The target is a SKP1-like protein from flowering plants (Mesangiospermae).

Target sequence: MAKTITLRSSDGEVFEVEEAVAMESQTIKHMIEDDCADNGIPLPNVTSKILAKVVEYCKKHVDAAARSSSSDDAPSVTEDDLKTWDADFVKVDQATLFDLILAANYLNIKGLLDLTCQTVADMIKGKTPEEIRKTFNIKNDFTPEEEEEVRRENQWAFE

Starting antibody Fv, with VH and VL each numbered sequentially: VH: QVQLVQSGAEVKKPGASVKVSCKASGYEVIYGVIHWVRQAPGQGLEWMGETFMVADIKTYNEKFKGKATMTRDTSTSTAYMELSSLRSEDTAVYYCTIERPIINALDYWGQGTLVTVSS VL: DIVMTQTPLSLSVTPGQPASISCRSSQSLLSSDGDTYLEWYLQKPGQSPKLLIYKASNRFSGVPDRFSGSGSGTGFTLKISRVEAEDVGVYYCFQTLGETSTFGGGTKLEIK

The two are predicted to dock like this:
């Protein structure tokens, strides 16, 4: 009987994942090891949409690792299949790709972070700094509160 | 609140190296470009290089190729600059600063790190 | 590399009077996106530089309206309509259009 871990997304959705899948995140792993998982693990920085994709990635990679190590009975094309799967997994819009990078970094999932950062690097390969800036100039992270904080700090500097 | 906090002042002998850190908080640094700027005593600002943090894409001022090495660690939101083979003319304040999207200007600056190279 | 030339090297201004600082670039700073990648910074004594103007003419949030930037192509001007004591420091122009970025040499503003 596999133990499951409850994860709660920032928008309140609940995910039940196998412990092995959850342990792909070093952040979640440390919470499990510190006995901080009994009432579920809140993930206030990860939406349900993005968490679903993170869990999908982690499960695929855990399942692939289990198959390659345990059985000579199955056809062993797992590495090429996994590379193909990873390539398809990151065929997402740029906003989703950046959200996956943030989630992978926050949750400390090295394989996912490497995959998504390499995907961005491939998108901008051969571009000049000017062209790279154009590629990324559609994201604004500041809330209205944060923008007001910047304004107040600068006003204070000129009094 | 966005902050860039740099490592403390350093005193080094000629031939040594130094590694200056720049830790970002209050902003997801992966969206930004970290720039390094130096200012020798009594002198103006001099751009050293930049790192697009998401993909570790670096551009160096030609003057500092072979002298400076920029690195980053996204998991700790930290950029680093290492200076090698220090000479007395490397004595300066070293700033990190961040360029965020849309504005594309250096809108947050670290407090600066004084590196003094003397025998 | 795009060379940035500031004039004057220094200026001394009576409080309440206007000041004007010029910056010229060796190449146009107009990007294909329609923006001009020229910035102005103030470094007050003993402080880190602060952004005043970005994309040639936009005041950064919280910067007083006595500061204004103008110019296009290769010639740019920072104006201070009424200089105040807290405006003392060194002003730098900066370009980030080129493959490498460059500062101007700086203009020291003092109160007379």

All structures and outcomes here are computed by a prediction model, and real binding may differ.

## Variant 1

Q: What does VL S31N/S61W/L97N do to the starting design, our first baseline?

A: The modelled interaction gets weaker. VL N31 adds a hydrogen bond to target K134, and VL W61 spreads over target F142, E147 and V150. However, VL N97 only grazes target E130, and the VH framework loses its hydrogen bonds to target N105. No single substitution can be blamed.

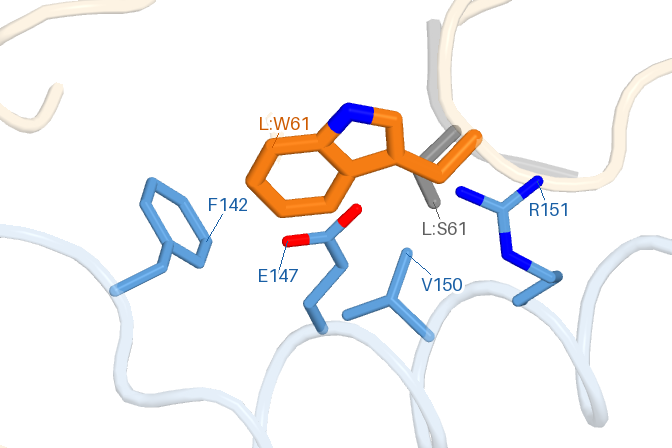
VL S61W beside target F142, E147, V150 and R151, with the old side chain gray, the new one orange and the target blue. These views use one predicted model apiece and draw its polar contacts as dashes; the text follows the consensus of the predictions, so the two can differ.

## Variant 2

Q: Does VL T96E in CDR-L3 help?

A: It is expected to hurt. The glutamate forms a salt bridge with target R133, which threonine hardly reached. That arginine already pairs with VH E50 and VH E99, so another acid may crowd negative charge together.

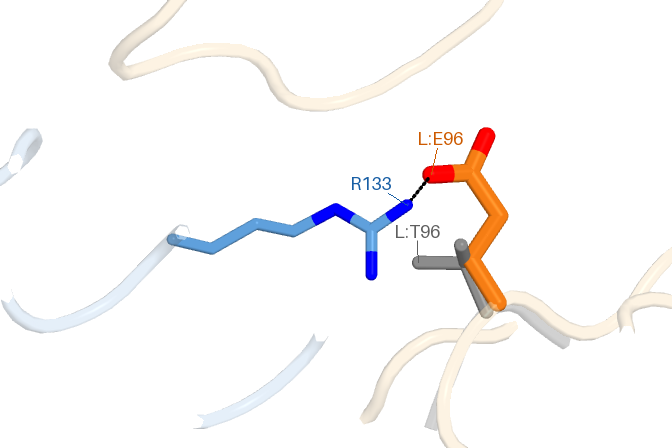
VL T96E beside target R133.

## Variant 3

Q: What about shortening a CDR-H3 acid with VH E99D?

A: This scores below the baseline. Aspartate keeps the salt bridge to target R133 but no longer lies against that side chain, and VH I102 loses hold of target N137. Glutamate's extra reach probably lets the loop engage both.

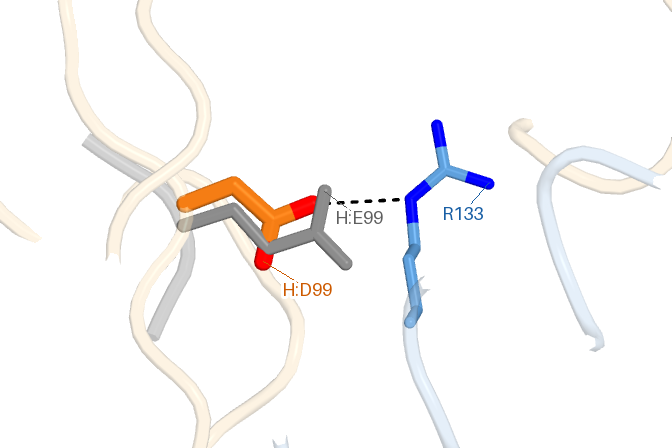
VH E99D beside target R133.

## Variant 4

Q: How does VH E28S/F52I/R100G fare?

A: It is predicted to be strongly deleterious, and the binder cannot be placed reliably. In the baseline, VH E28 meets target L102, VH F52 covers target P129, I132 and R133, and VH R100 touches target F142. Shrinking all three plausibly removes too much support.

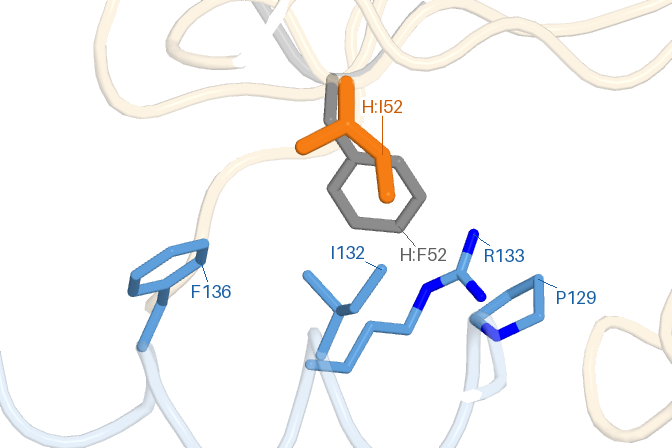
VH F52I laid onto the baseline pose, near target P129, I132, R133 and F136.

## Variant 5

Q: Does VH I57M in CDR-H2 make a difference?

A: It is predicted to be neutral. Methionine settles against target I124 and I132, which isoleucine only brushed, but the closer contact brings no clear gain. The baseline keeps isoleucine.

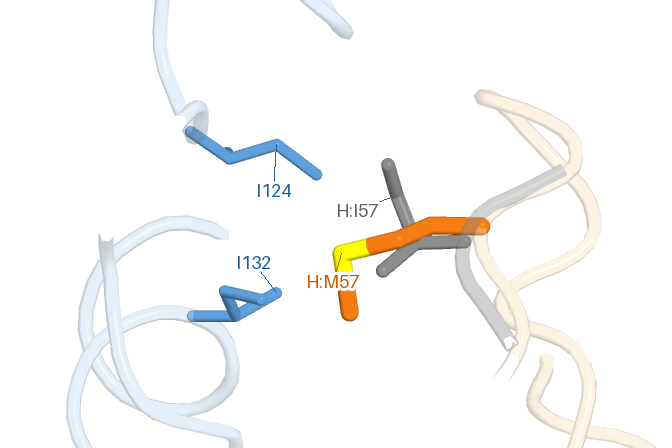
VH I57M beside target I124 and I132.

## Variant 6

Q: What follows from VH R100L/Y108T with VL D33N?

A: The variant scores level with the baseline and is not kept. VH position 100 lets go of target F142, VH position 108 loses its faint contacts, and VL position 33 leaves target K134. The binder repositions, bringing VH Y27 against target L102 and Y106, which may compensate.

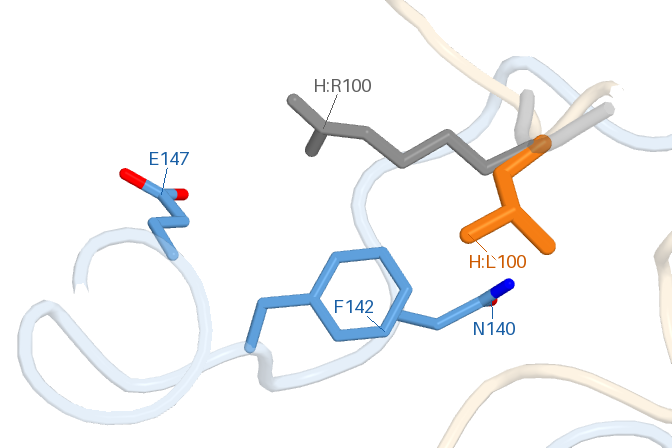
VH R100L near target N140, F142 and E147.

## Variant 7

Q: How does the complex respond to VH A55Y?

A: The substitution is predicted to destabilize it severely, leaving no trustworthy binding geometry. This CDR-H2 alanine sits against V120 and A121 on a target helix, where there is probably no room for a ring.

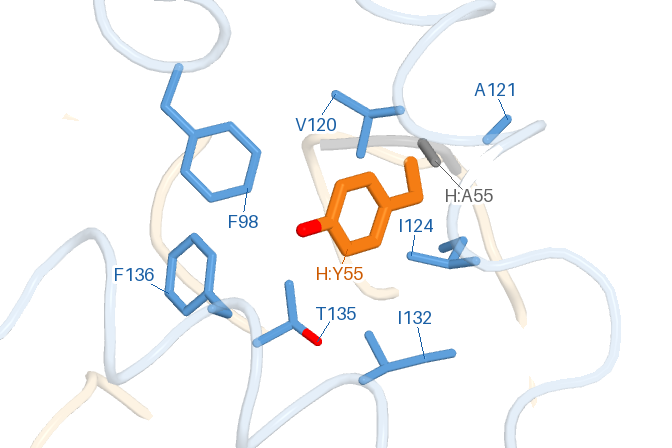
VH A55Y among target V120, A121, I124, I132 and F136.

## Variant 8

Q: Is VH V54L/I102M with VL L97H an improvement?

A: It scores below the baseline. VH L54 adds target I101 to its hydrophobic neighbors, VH M102 moves its side chain from target N137 to N140, and VL H97 hydrogen-bonds to target E130. Meanwhile VH Y31 loses target F98, perhaps displaced by the leucine, though the substitutions' effects cannot be separated.

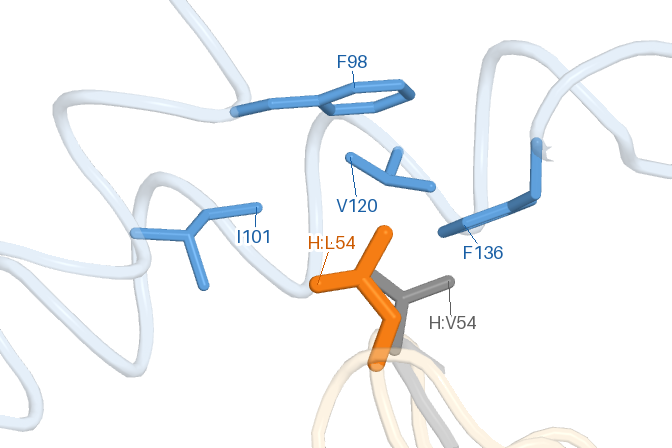
VH V54L beside target F98, I101, V120 and F136.

## Variant 9

Q: What happens with VL S31K in CDR-L1?

A: It is expected to hurt badly, and no dependable arrangement of the complex emerges. Serine hydrogen-bonds to target E130. Lysine could in principle pair with that acid, but its length and charge may conflict with nearby target R133 and K134.

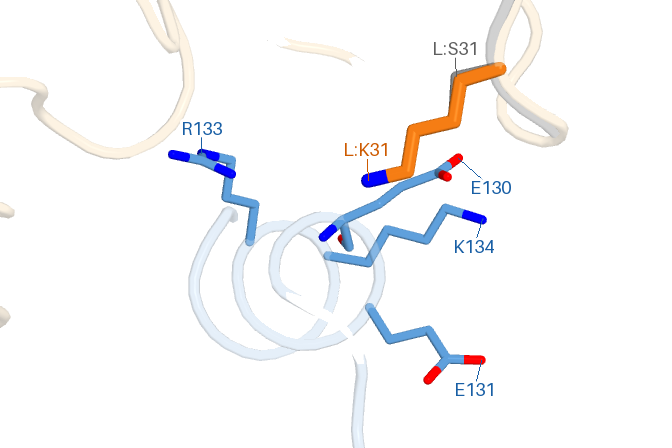
VL S31K laid onto the baseline pose, near target E130, E131, R133 and K134.

## Variant 10

Q: What does removing a hydroxyl with VH Y31F do?

A: The modelled interaction gets stronger, and this becomes the baseline. The CDR-H1 ring keeps target F98, L102 and K139, gives up D141, and gains I101 and F136. A wholly nonpolar ring probably sits better in this hydrophobic patch, even though VH T74 loses its hydrogen bonding to target N105.

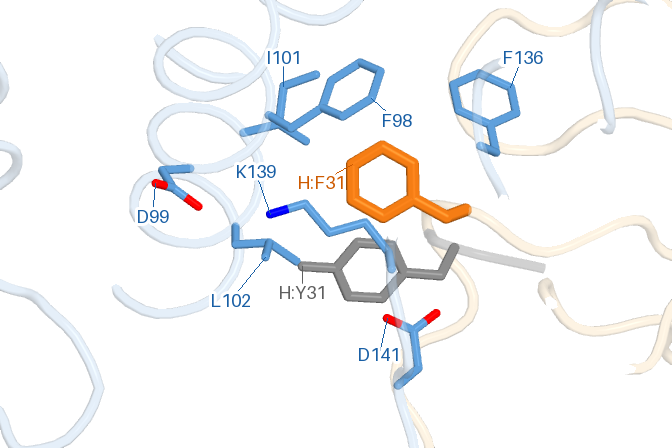
VH Y31F among target F98, I101, L102, F136, K139 and D141.

## Variant 11

Q: On this baseline, how does VH E99D with VL S61A/L97R perform?

A: It is predicted to be deleterious. VL R97 gains a salt bridge to target E130, while VL A61 keeps its backbone hydrogen bond to target N154 but loses R151. VH D99 still pairs with target R133, yet CDR-H3 loses its hydrogen bonds to target N137. The echo of variant 3 suggests the aspartate contributes.

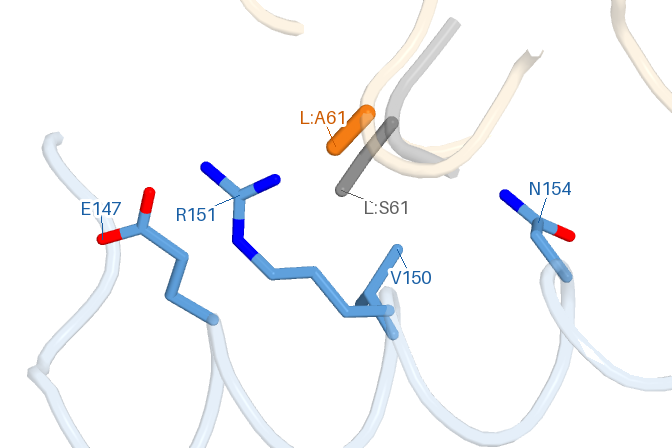
VL S61A near target E147, V150, R151 and N154.

## Variant 12

Q: Does the ring removed by VH Y108V matter?

A: The modelled interaction is essentially unchanged, so the baseline stands. Valine only skims target F142 and V150, where tyrosine rested, but VH Y27 reaches target F142 and VH V2 hydrogen-bonds to target E149. The ring appears replaceable.

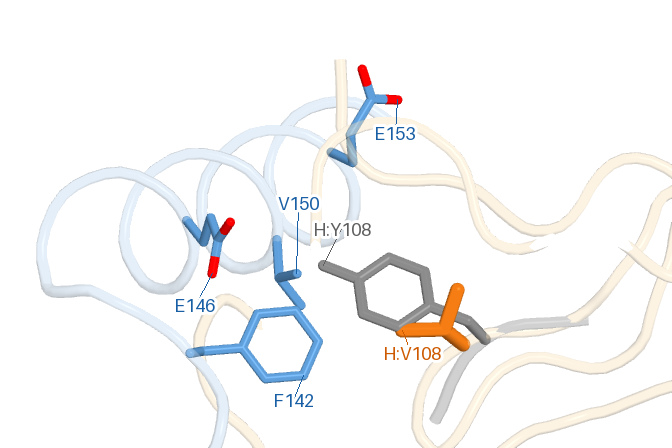
VH Y108V near target F142, E146, V150 and E153.

## Variant 13

Q: Where does VH E28S/F31L/N104Q land?

A: It scores about even with the baseline and is not adopted. VH S28 loses the hydrogen bond to target N105. VH L31 holds target F98, I101 and L102 but not F136 or K139. VH Q104 rests against target N137 and hydrogen-bonds to the backbone of R133, possibly offsetting those losses.

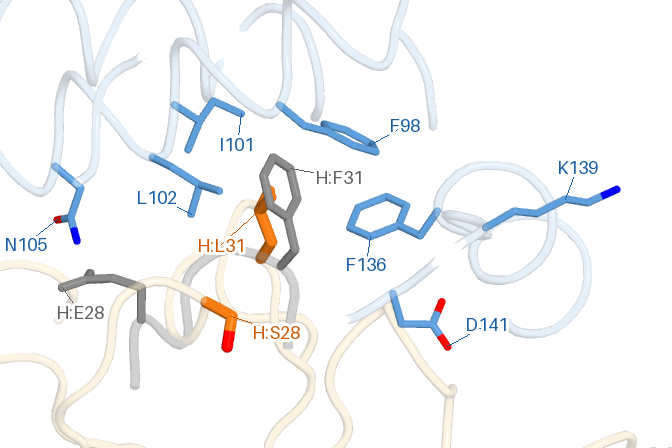
VH F31L and E28S near target F98, I101, L102, N105 and F136.

## Variant 14

Q: And VH F31I/F52Y/R100N?

A: This is predicted to destabilize the complex. VH I31 loses target F136 and K139, VH Y52 trades target P129 and R133 for F136, and VH N100 leaves target F142. The binder moves, and the salt bridge from VH E99 to target R133 breaks, a plausible cost of the combination.

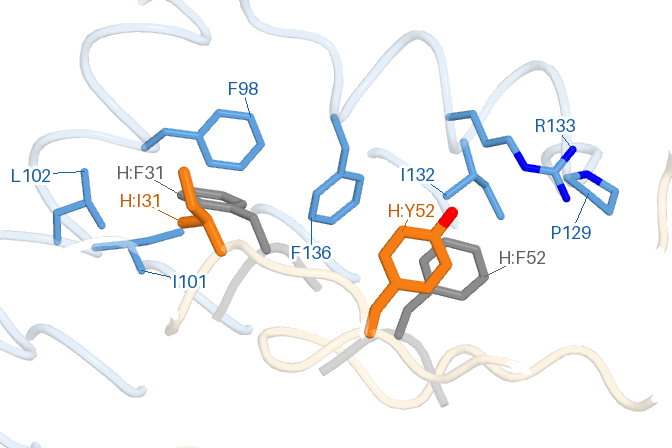
VH F31I and F52Y near target F98, I101, L102, P129, I132, R133 and F136.

## Variant 15

Q: What comes of VH E28N/G32S with VL G98S?

A: The set is predicted to be beneficial, and all three substitutions enter the baseline. VH N28 keeps the hydrogen bond to target N105 and also nestles against N105 and L102. Neither serine makes a lasting target contact, though replacing glycines may steady the loops. VH Y27 gains target F142 and VH F52 gains target F136, but the credit cannot be divided.

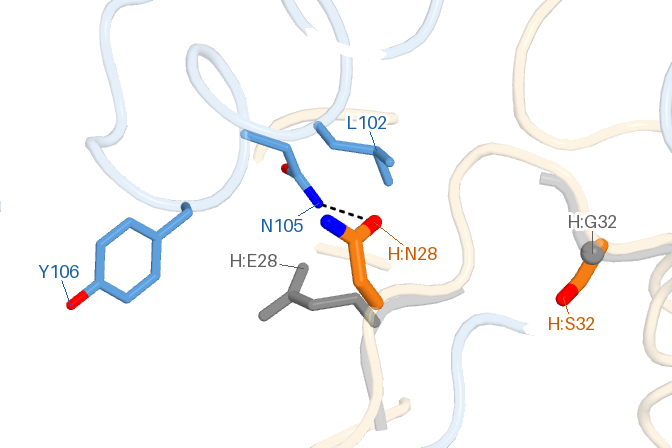
VH E28N and G32S near target L102, N105 and Y106.

## Variant 16

Q: Does VL L97S change anything?

A: It is predicted to be neutral, and leucine stays. On this baseline neither side chain consistently touches the target, which fits the lack of effect.

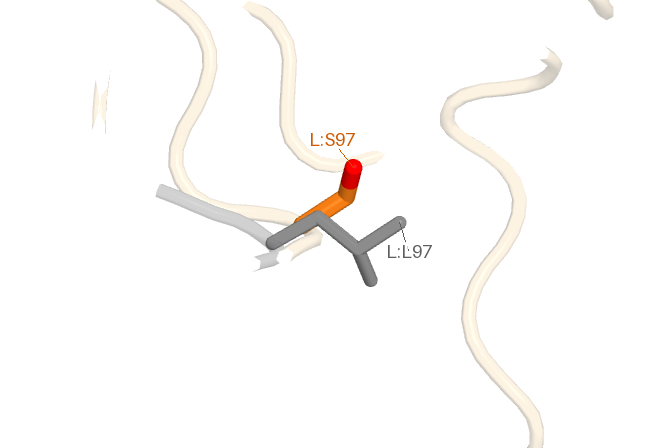
VL L97S, with no target residue close enough to be drawn.

## What this target wants

The best design is variant 15, carrying VH E28N/Y31F/G32S and VL G98S. It scores far above the start, with a confidently predicted interface.

Final sequence: VH: QVQLVQSGAEVKKPGASVKVSCKASGYNVIFSVIHWVRQAPGQGLEWMGETFMVADIKTYNEKFKGKATMTRDTSTSTAYMELSSLRSEDTAVYYCTIERPIINALDYWGQGTLVTVSS VL: DIVMTQTPLSLSVTPGQPASISCRSSQSLLSSDGDTYLEWYLQKPGQSPKLLIYKASNRFSGVPDRFSGSGSGTGFTLKISRVEAEDVGVYYCFQTLSETSTFGGGTKLEIK

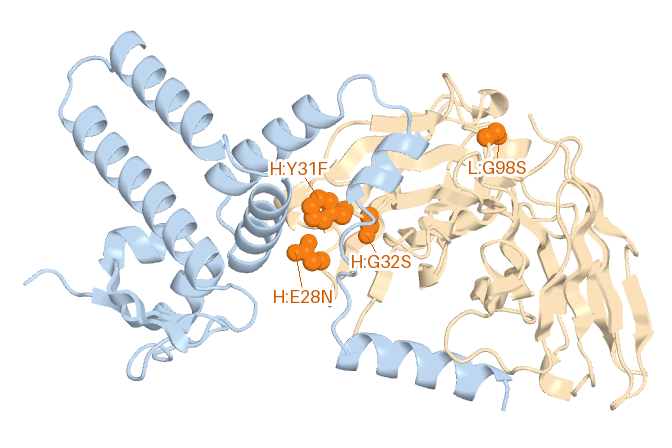
The final complex, with the target pale blue, the binder pale orange and the side chains that differ from the start as orange spheres.

The predictions favor nonpolar side chains against the target's hydrophobic helical surface. VH I30 and F31 cover the patch around target I101 and L102, with phenylalanine preferred over tyrosine at VH 31. VH F52, V54, A55 and I57 continue across target V120, A121, I124, I132 and F136, and VH 55 appears to need a small residue.

Around this core, they favor well-fitted polar partners: VH E50 and the full-length VH E99 for target R133, VH N104 and the backbone of VH I102 for target N137, and possibly asparagine at VH 28 for target N105. VL F60 and the VL framework hold target V150, N154 and F158, though those binder residues are not varied here.

The predictions argue against bulk at VH 55, lysine at VL 31, aspartate at VH 99, another acid at VL 96, and shrinking VH 28, 52 and 100 together. VH 57, VH 108 and VL 97 appear more tolerant. An added contact or salt bridge is not enough to predict a gain, especially when existing contacts are lost along with it.